# Variants of a minibinder against a DUF6848 domain-containing protein

Target, a DUF6848 domain-containing protein (possibly a single domain of it): MEDMKKNTQPEGSAAANESTEQRELRLKREAEIKREAELREKYGKVYRVTQTVPIDDSEEKEFAYYFKRPSVPSYDRYIKSAAQAGITKASKVFMLDAVVEEDREALLADMEEYPGVAITIGNKLTELLGLTNTANLKKL

Starting 70-residue minibinder: SNYEQMTIEELEDEMTAVFRIIERAMDSGDDEELERALRTLARLQREYQKALQAAGDAQYGITRLTAEAV

Predicted complex (target, then binder):
């Protein structure tokens, strides 16, 4: 009843004309900004990688994870694993090596349900790191 | 080459072969071979992404793919 009488809530923010949906989006973004600051403090430079796929005509699912810059040993393992065992397995291991600890469990679960995530995001992650540049490979 | 006409499986096999070349070039220090192989891999990765998008049903479709430093 109280909410039906317009903005009687003592928010103290920009909530005066905010719908419930708009409020949820704002709170989500604020939480993301705070989380990103914490990840930067813990890991230094991190990258947010997202993939959005359709679920049906009216819904989409977003996969989003934060990755550290892969270490030189992790990249070397990726190259060797791809050469020996194929890109699919190599991509999964590479992503799990680079993902921030806080996202590791979710990434692992999502790759089991959505195998395409490992391939698509893994490939995007290699692009981000400039793996097509010989100077970067020589750092190994 | 005709990477645009390859199946997803054929593209995966081709990328594996290129990864073997990259590994050997790194081990031997052949910078020219390494550079050529890296350019080939980049082209294959783009074709692979397009093939996944073209072959995907709703479950594997891609409406958005981004990567940004934060």
């Amino acid at each position: 009843m109280e909410d039906m009488k317009k903005n009687t809530q003592p928010e103290g923010s920009a909530a005066a004309n905010e719908s419930t949906e708009q409020r949820e989006l704002r709170l989500k973004r604020e939480a993301e900004i705070k989380r990103e600051a914490e990840l930067r403090e813990k890991y230094g430079k991190v990258y947010r990688v997202t993939q959005t796929v359709p679920i049906d005509d009216s819904e989409e699912k977003e996969f989003a994870y934060y990755f550290k810059r892969p270490s030189v040993p992790s990249y070397d393992r990726y190259i060797k694993s791809a050469a020996q065992a194929g890109i699919t397995k190599a991509s999964k291991v590479f992503m799990l090596d680079a993902v921030v600890e806080e996202d590791r469990e979710a990434l692992l679960a999502d790759m089991e349900e959505y195998p395409g995530v490992a391939i698509t995001i893994g490939n995007k992650l290699t692009e981000l790191l400039g793996l097509t540049n010989t100077a970067n490979l020589k750092k190994l | 080459s005709n990477y645009e006409q390859m199946t997803i499986e054929e593209l995966e096999d081709e990328m594996t072969a290129v990864f073997r070349i990259i590994e050997r070039a790194m081990d031997s220090g052949d910078d020219e071979e390494l550079e050529r192989a890296l350019r080939t891999l980049a082209r294959l990765q783009r074709e692979y992404q397009k093939a996944l998008q073209a072959a995907g049903d709703a479950q594997y479709g891609i409406t958005r793919l981004t990567a940004e430093a934060v």

The site had a helical face and a strand edge. Binder helix 1 lay against target Y78, I79, A82, A83 and I87, while helix 2 ran past target I119, N123, T134 and K138. The binder's C-terminal strand paired with the backbone of target R48, T50 and T52. No binder was made or tested; all structures and binding effects were predicted.

## A67I

A67I had essentially no effect on predicted binding relative to the starting design. In the binder strand, alanine contacted target V49, K124 and L128, and isoleucine also reached target Y47. The position appeared to have room for a larger side chain without rewarding it, and the starting design remained the current lead.

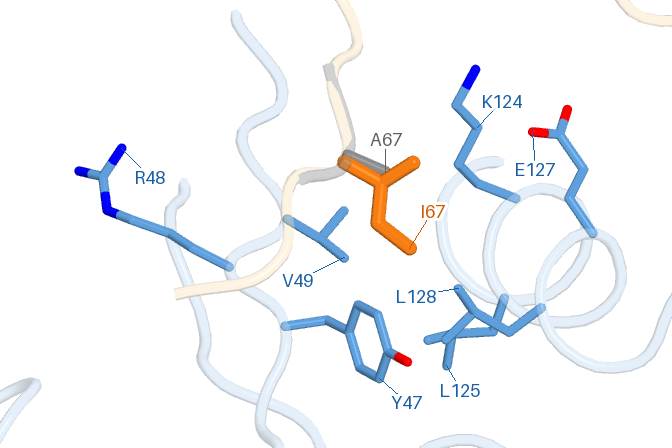
A67I, with the old side chain in gray, the new one in orange and target residues including Y47, V49, K124 and L128 in blue. Here and below, any dashes link polar atoms that lie close in one sampled model; the discussion ignores those that don't recur across predictions.

## E23V

Due to E23V, the modelled interaction was reinforced. The helix 1 glutamate had only grazed target I79, K80, A83 and Q84, whereas valine rested against I79. Elsewhere, binder I62 gained contact with target Q51, and binder Y60 left target G116. Removing a charge beside a largely nonpolar patch may have helped. This variant became the current lead.

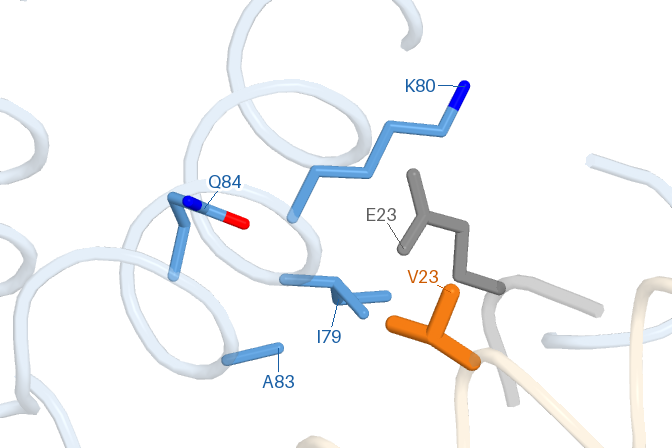
E23V beside target I79, K80, A83 and Q84.

## V23S

V23S rendered the binder about as sticky toward the target as the current lead in the prediction. Serine gave up valine's close contact with target I79, but binder I22 and M26 moved against that residue, while binder F19 lost target A83. The benefit of E23V therefore probably owed more to removing glutamate than to valine's packing. V23 was retained.

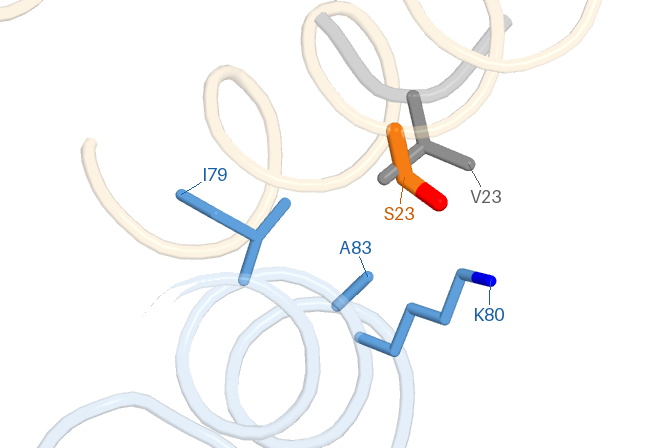
V23S beside target I79, K80 and A83.

## L52H

L52H left the design a weaker predicted binder and was not kept. The helix 2 leucine had only brushed target T120, and histidine made no persistent target contact. So small a change in contacts did not explain the decline.

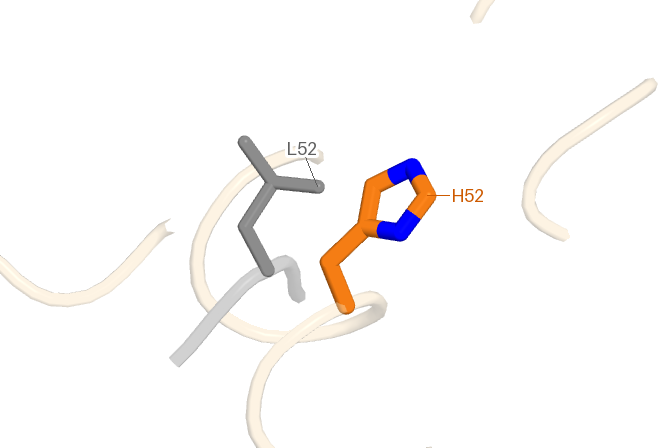
L52H, with the old binder superposed on the new pose and no target residue near enough to show.

## R20L/D31L

The predicted binding outlook for R20L/D31L was negative. In helix 1, L20 still touched target A83 but could not supply arginine's hydrogen bond to its backbone. In helix 2, L31 lay against target K138 in place of aspartate's salt bridge. Either lost polar interaction could have been responsible, and neither mutation was carried forward.

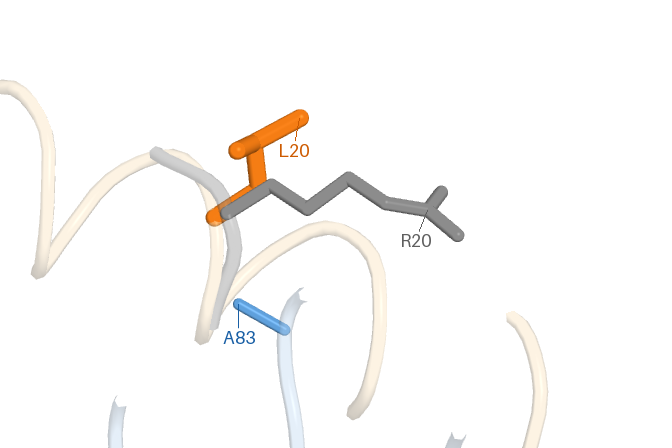
R20L beside target A83.

## F19V

F19V weakened predicted binding and was rejected. Phenylalanine had projected from helix 1 into a patch formed by target Y78, I79, A82, A83 and I87. With valine, the binder could not be placed reliably on the target. The short, branched side chain was probably unable to cover this broad hydrophobic surface.

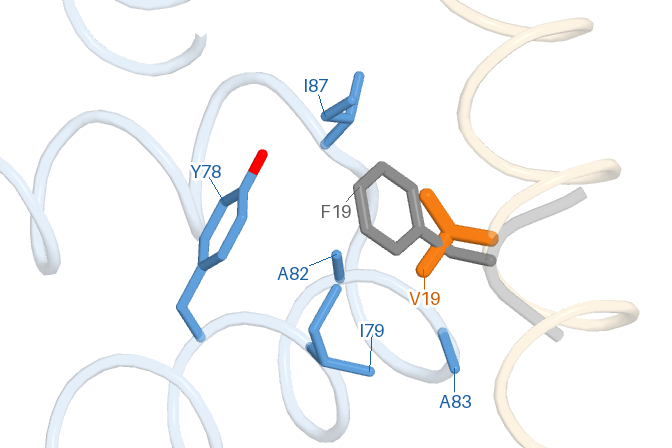
F19V among target Y78, I79, A82, A83 and I87.

## T16Y/D31W

Due to T16Y/D31W, the computed interaction was undermined. In the current lead, T16 of helix 1 touched target G86 and hydrogen-bonded to the backbone of target I87, while binder D31 paired with target K138. The variant gave no dependable binding mode, so its contacts were unknown. Either bulky ring might have crowded the interface or cost a polar interaction. The pair was dropped.

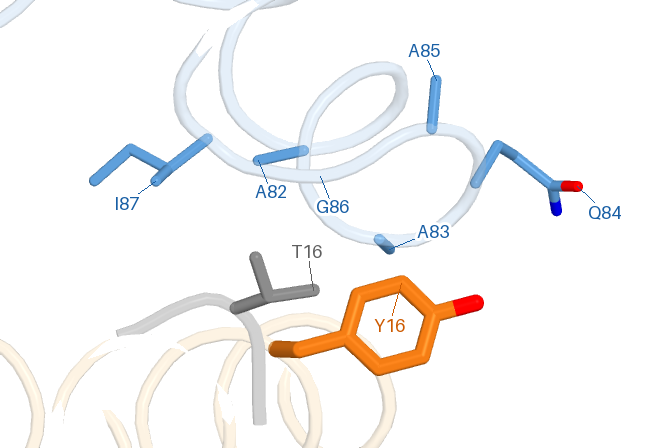
T16Y beside the target segment from A82 to I87.

## Q59F/V70Y

Q59F/V70Y made the binder, as modelled, no more or less sticky toward the target. In helix 2, F59 settled on target P115, which glutamine had only skimmed. At the C-terminus, Y70 kept valine's contact with target E36 and its backbone hydrogen bond to target V46, but packed against target R48 instead of V46 and Y66. Binder T63 lost its hydrogen bond to target E60. Gains and losses may have cancelled, and the current lead was unchanged.

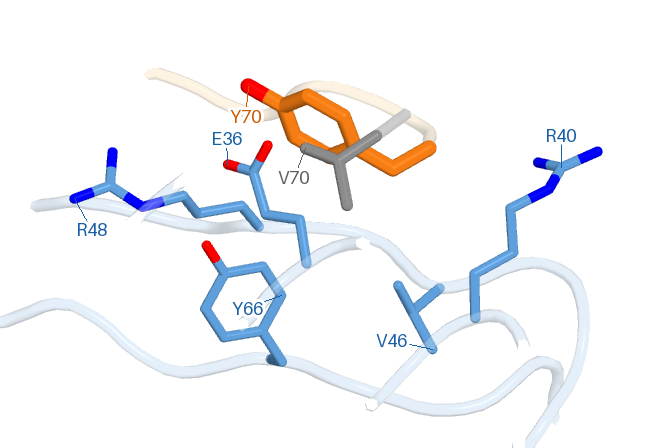
V70Y among target E36, R40, V46, R48 and Y66.

## I62P/V70Q

I62P/V70Q left the design a far stronger predicted binder. In the loop before the binder strand, I62 had contacted target Q51 and T120, whereas proline only grazed target P54. The terminal Q70 lost contact with target Y66, but stayed against target E36 and V46 and added a hydrogen bond to E36.

The interface also rearranged. Binder T63 lost its hydrogen bonds to target T52 and E60, binder E12 bonded to target T88, and binder Y48 reached target I87 and N123. Proline may have constrained the loop so that the helices sat better, and glutamine's amide plausibly suited the acidic target E36, but neither mutation was examined alone. This variant, which also carried E23V, became the current lead.

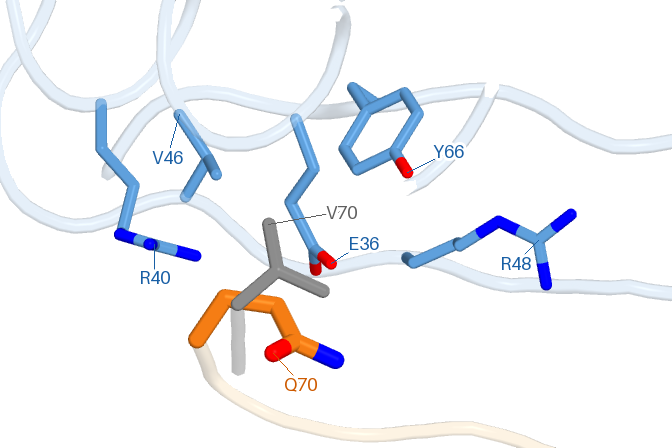
V70Q among target E36, R40, V46, R48 and Y66.

## Y48S/T63N

The computed binding outlook for Y48S/T63N was strongly negative. Y48 of helix 2 had spanned target I87, I119 and N123, whereas serine scarcely reached N123. In the binder loop, N63 kept contact with target V53 but lost threonine's packing and hydrogen bond with target Q51. Binder Q45 and Q49 also lost hydrogen bonds to target T126 and N123, respectively. Either mutation could have loosened the fit, and both were discarded.

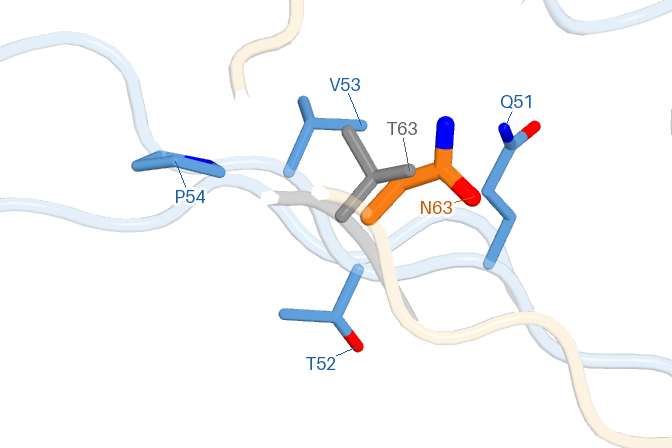
T63N beside target Q51, T52, V53 and P54.

## F19W

F19W had no appreciable effect on predicted binding. Tryptophan covered target Y78, I79, A82 and A83, as phenylalanine had, but not I87. Among other shifts, binder L52 gained target N123, and binder D31 lost its salt bridge to target K138. Together with F19V, this suggested that the patch needed a large side chain and accepted either aromatic ring. F19 was retained.

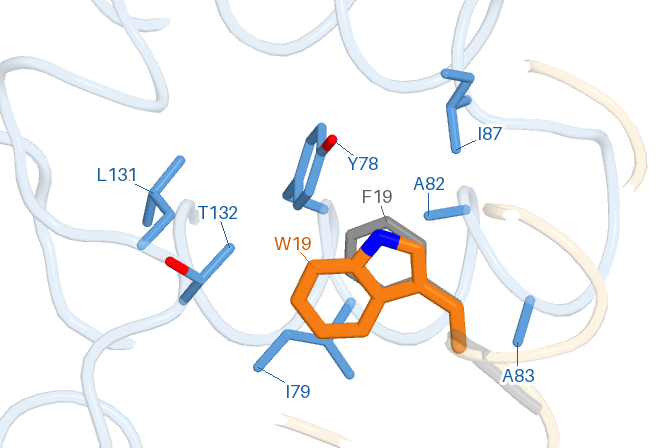
F19W among target residues including Y78, I79, A82, A83 and I87.

## Q53E

Due to Q53E, the predicted interaction was severely undermined. Neither residue at this helix 2 position contacted the target consistently, so direct contacts offered no explanation. Elsewhere, binder E12 lost its hydrogen bond to target T88, and binder M26 and L41 parted from target L140 and T132, respectively. The added negative charge may have acted indirectly, and the mutation was not kept.

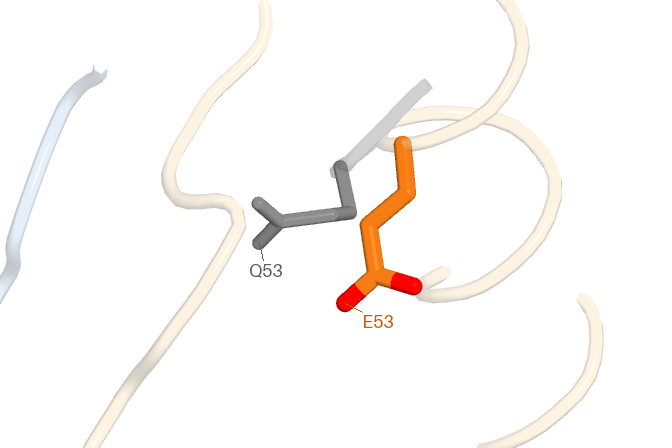
Q53E, with the old binder superposed on the new pose and no target residue near enough to show.

## Y48M

Y48M rendered the modelled binder less sticky toward the target. Methionine kept tyrosine's contact with target N123 but not those with target I87 and I119, and binder Q49 no longer packed against N123. A flexible hydrophobic chain apparently could not replace the broad ring in bridging these target helices. Y48 was retained.

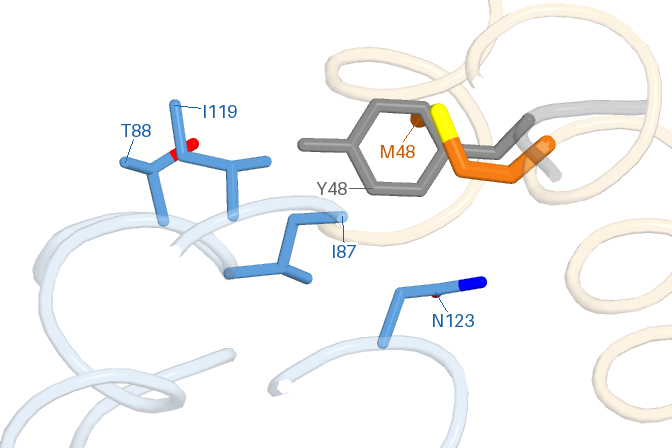
Y48M among target I87, T88, I119 and N123.

## D31A

D31A left the design a much weaker predicted binder and was rejected. Alanine lost the salt bridge to target K138 and found no lasting contact of its own. Distant contacts also shifted, including a loss of binder Y48 from target I87. Every variant that replaced D31 had fared worse, suggesting that an acidic residue suited this position. The salt bridge was probably not the whole reason, since F19W had lost it without penalty.

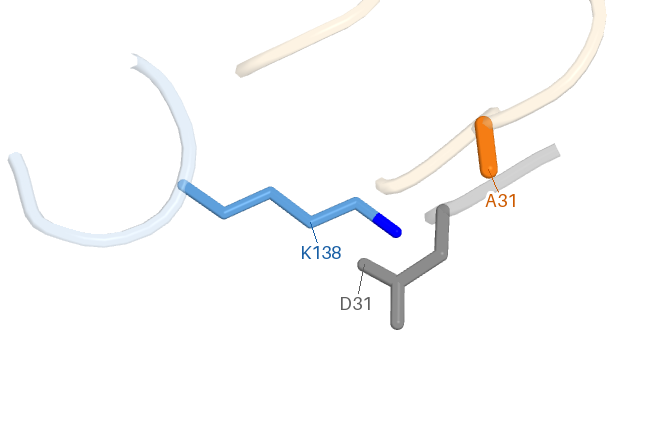
D31A beside target K138.

## R20F

The predicted binding outlook for R20F was strongly negative. Arginine had lain against target A83 and hydrogen-bonded to its backbone; with phenylalanine, no reliable arrangement of the complex emerged. Like the earlier leucine, the ring had no hydrogen-bond donor, suggesting that nonpolar contact alone was insufficient here. R20 was retained.

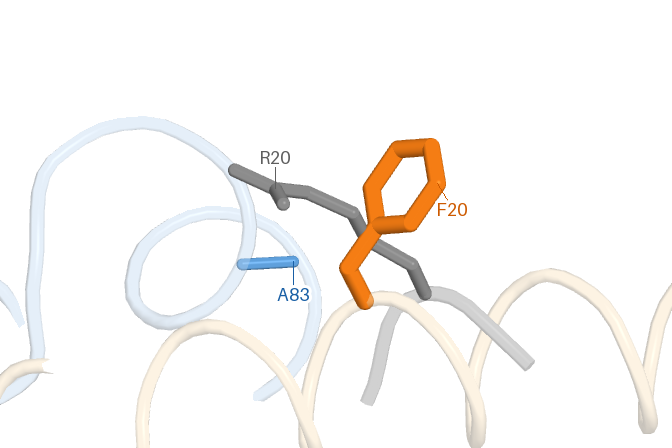
R20F beside target A83.

## E68D

E68D made little difference to predicted binding and was not adopted. Both residues paired through the backbone of the binder strand with target R48, and binder V23 gained contact with target K80. Shortening the side chain was presumably tolerated because the main chain made the interaction.

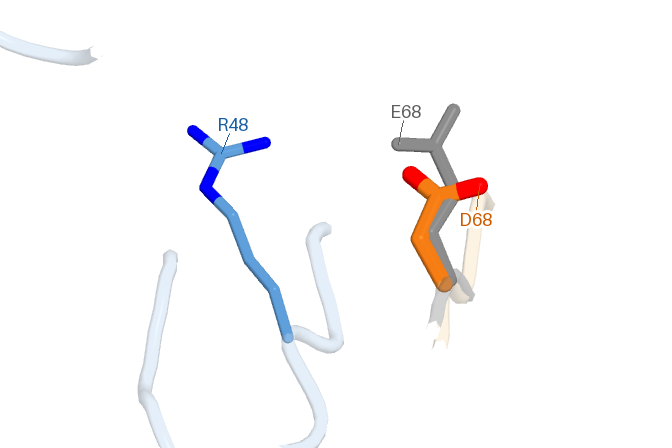
E68D beside target R48.

## Y60Q

Due to Y60Q, the modelled interaction was greatly undermined. At the end of helix 2, tyrosine had rested on target V53 and P54, whereas glutamine only brushed P54. Binder E12 and L41 also lost their interactions with target T88 and T132, respectively. The ring probably suited this nonpolar surface better than a flexible amide did. The current lead was unchanged.

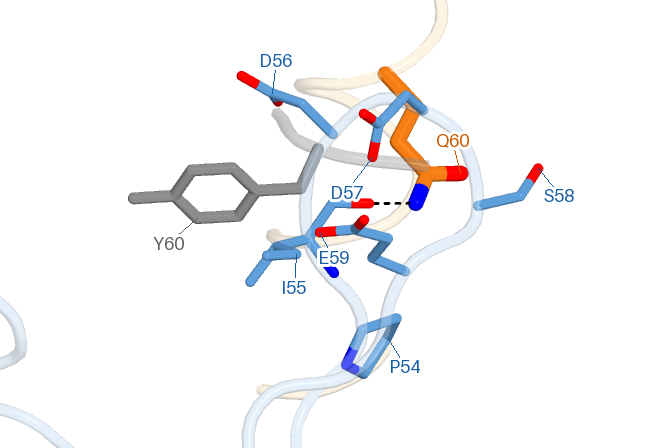
Y60Q near the target segment from P54 to E59, with the old binder superposed on the new pose.

## Final design: E23V/I62P/V70Q

The best design overall carried E23V/I62P/V70Q. It was predicted to bind far better than the starting design, and its interface was modelled with confidence.

Final sequence: SNYEQMTIEELEDEMTAVFRIIVRAMDSGDDEELERALRTLARLQREYQKALQAAGDAQYGPTRLTAEAQ

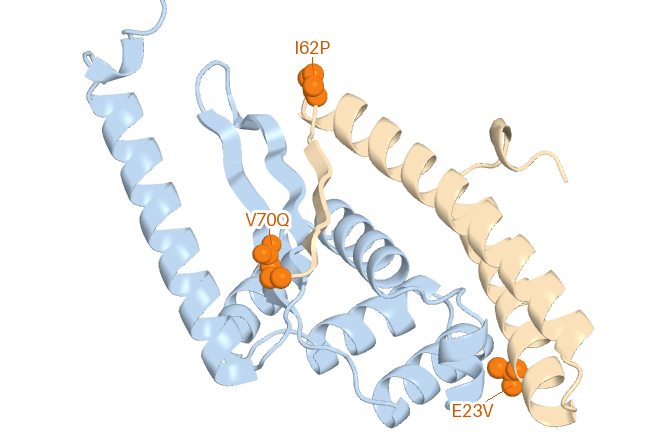
The final complex, with the target in pale blue, the binder in pale orange and the side chains of E23V/I62P/V70Q as orange spheres.

The predictions favored large aromatic side chains on the target's nonpolar patches: binder F19 (or tryptophan) around target I79 and A82, binder Y48 across target I87, I119 and N123, and binder Y60 on target V53 and P54. They also favored a hydrogen-bond donor, binder R20, at the backbone of target A83, and an acidic residue, binder D31, facing target K138. The binder strand paired with the target through its backbone and tolerated A67I and E68D. On either side of that strand, P62 and Q70 were strongly favored as a pair, while binder position 23 did better with uncharged valine or serine than with glutamate.

The predictions argued against replacing the aromatic anchors with smaller or more flexible residues, and against nonpolar substitutes for binder R20 or D31. They also disfavored L52H and Q53E in helix 2, so a position with little direct target contact was not necessarily free to change.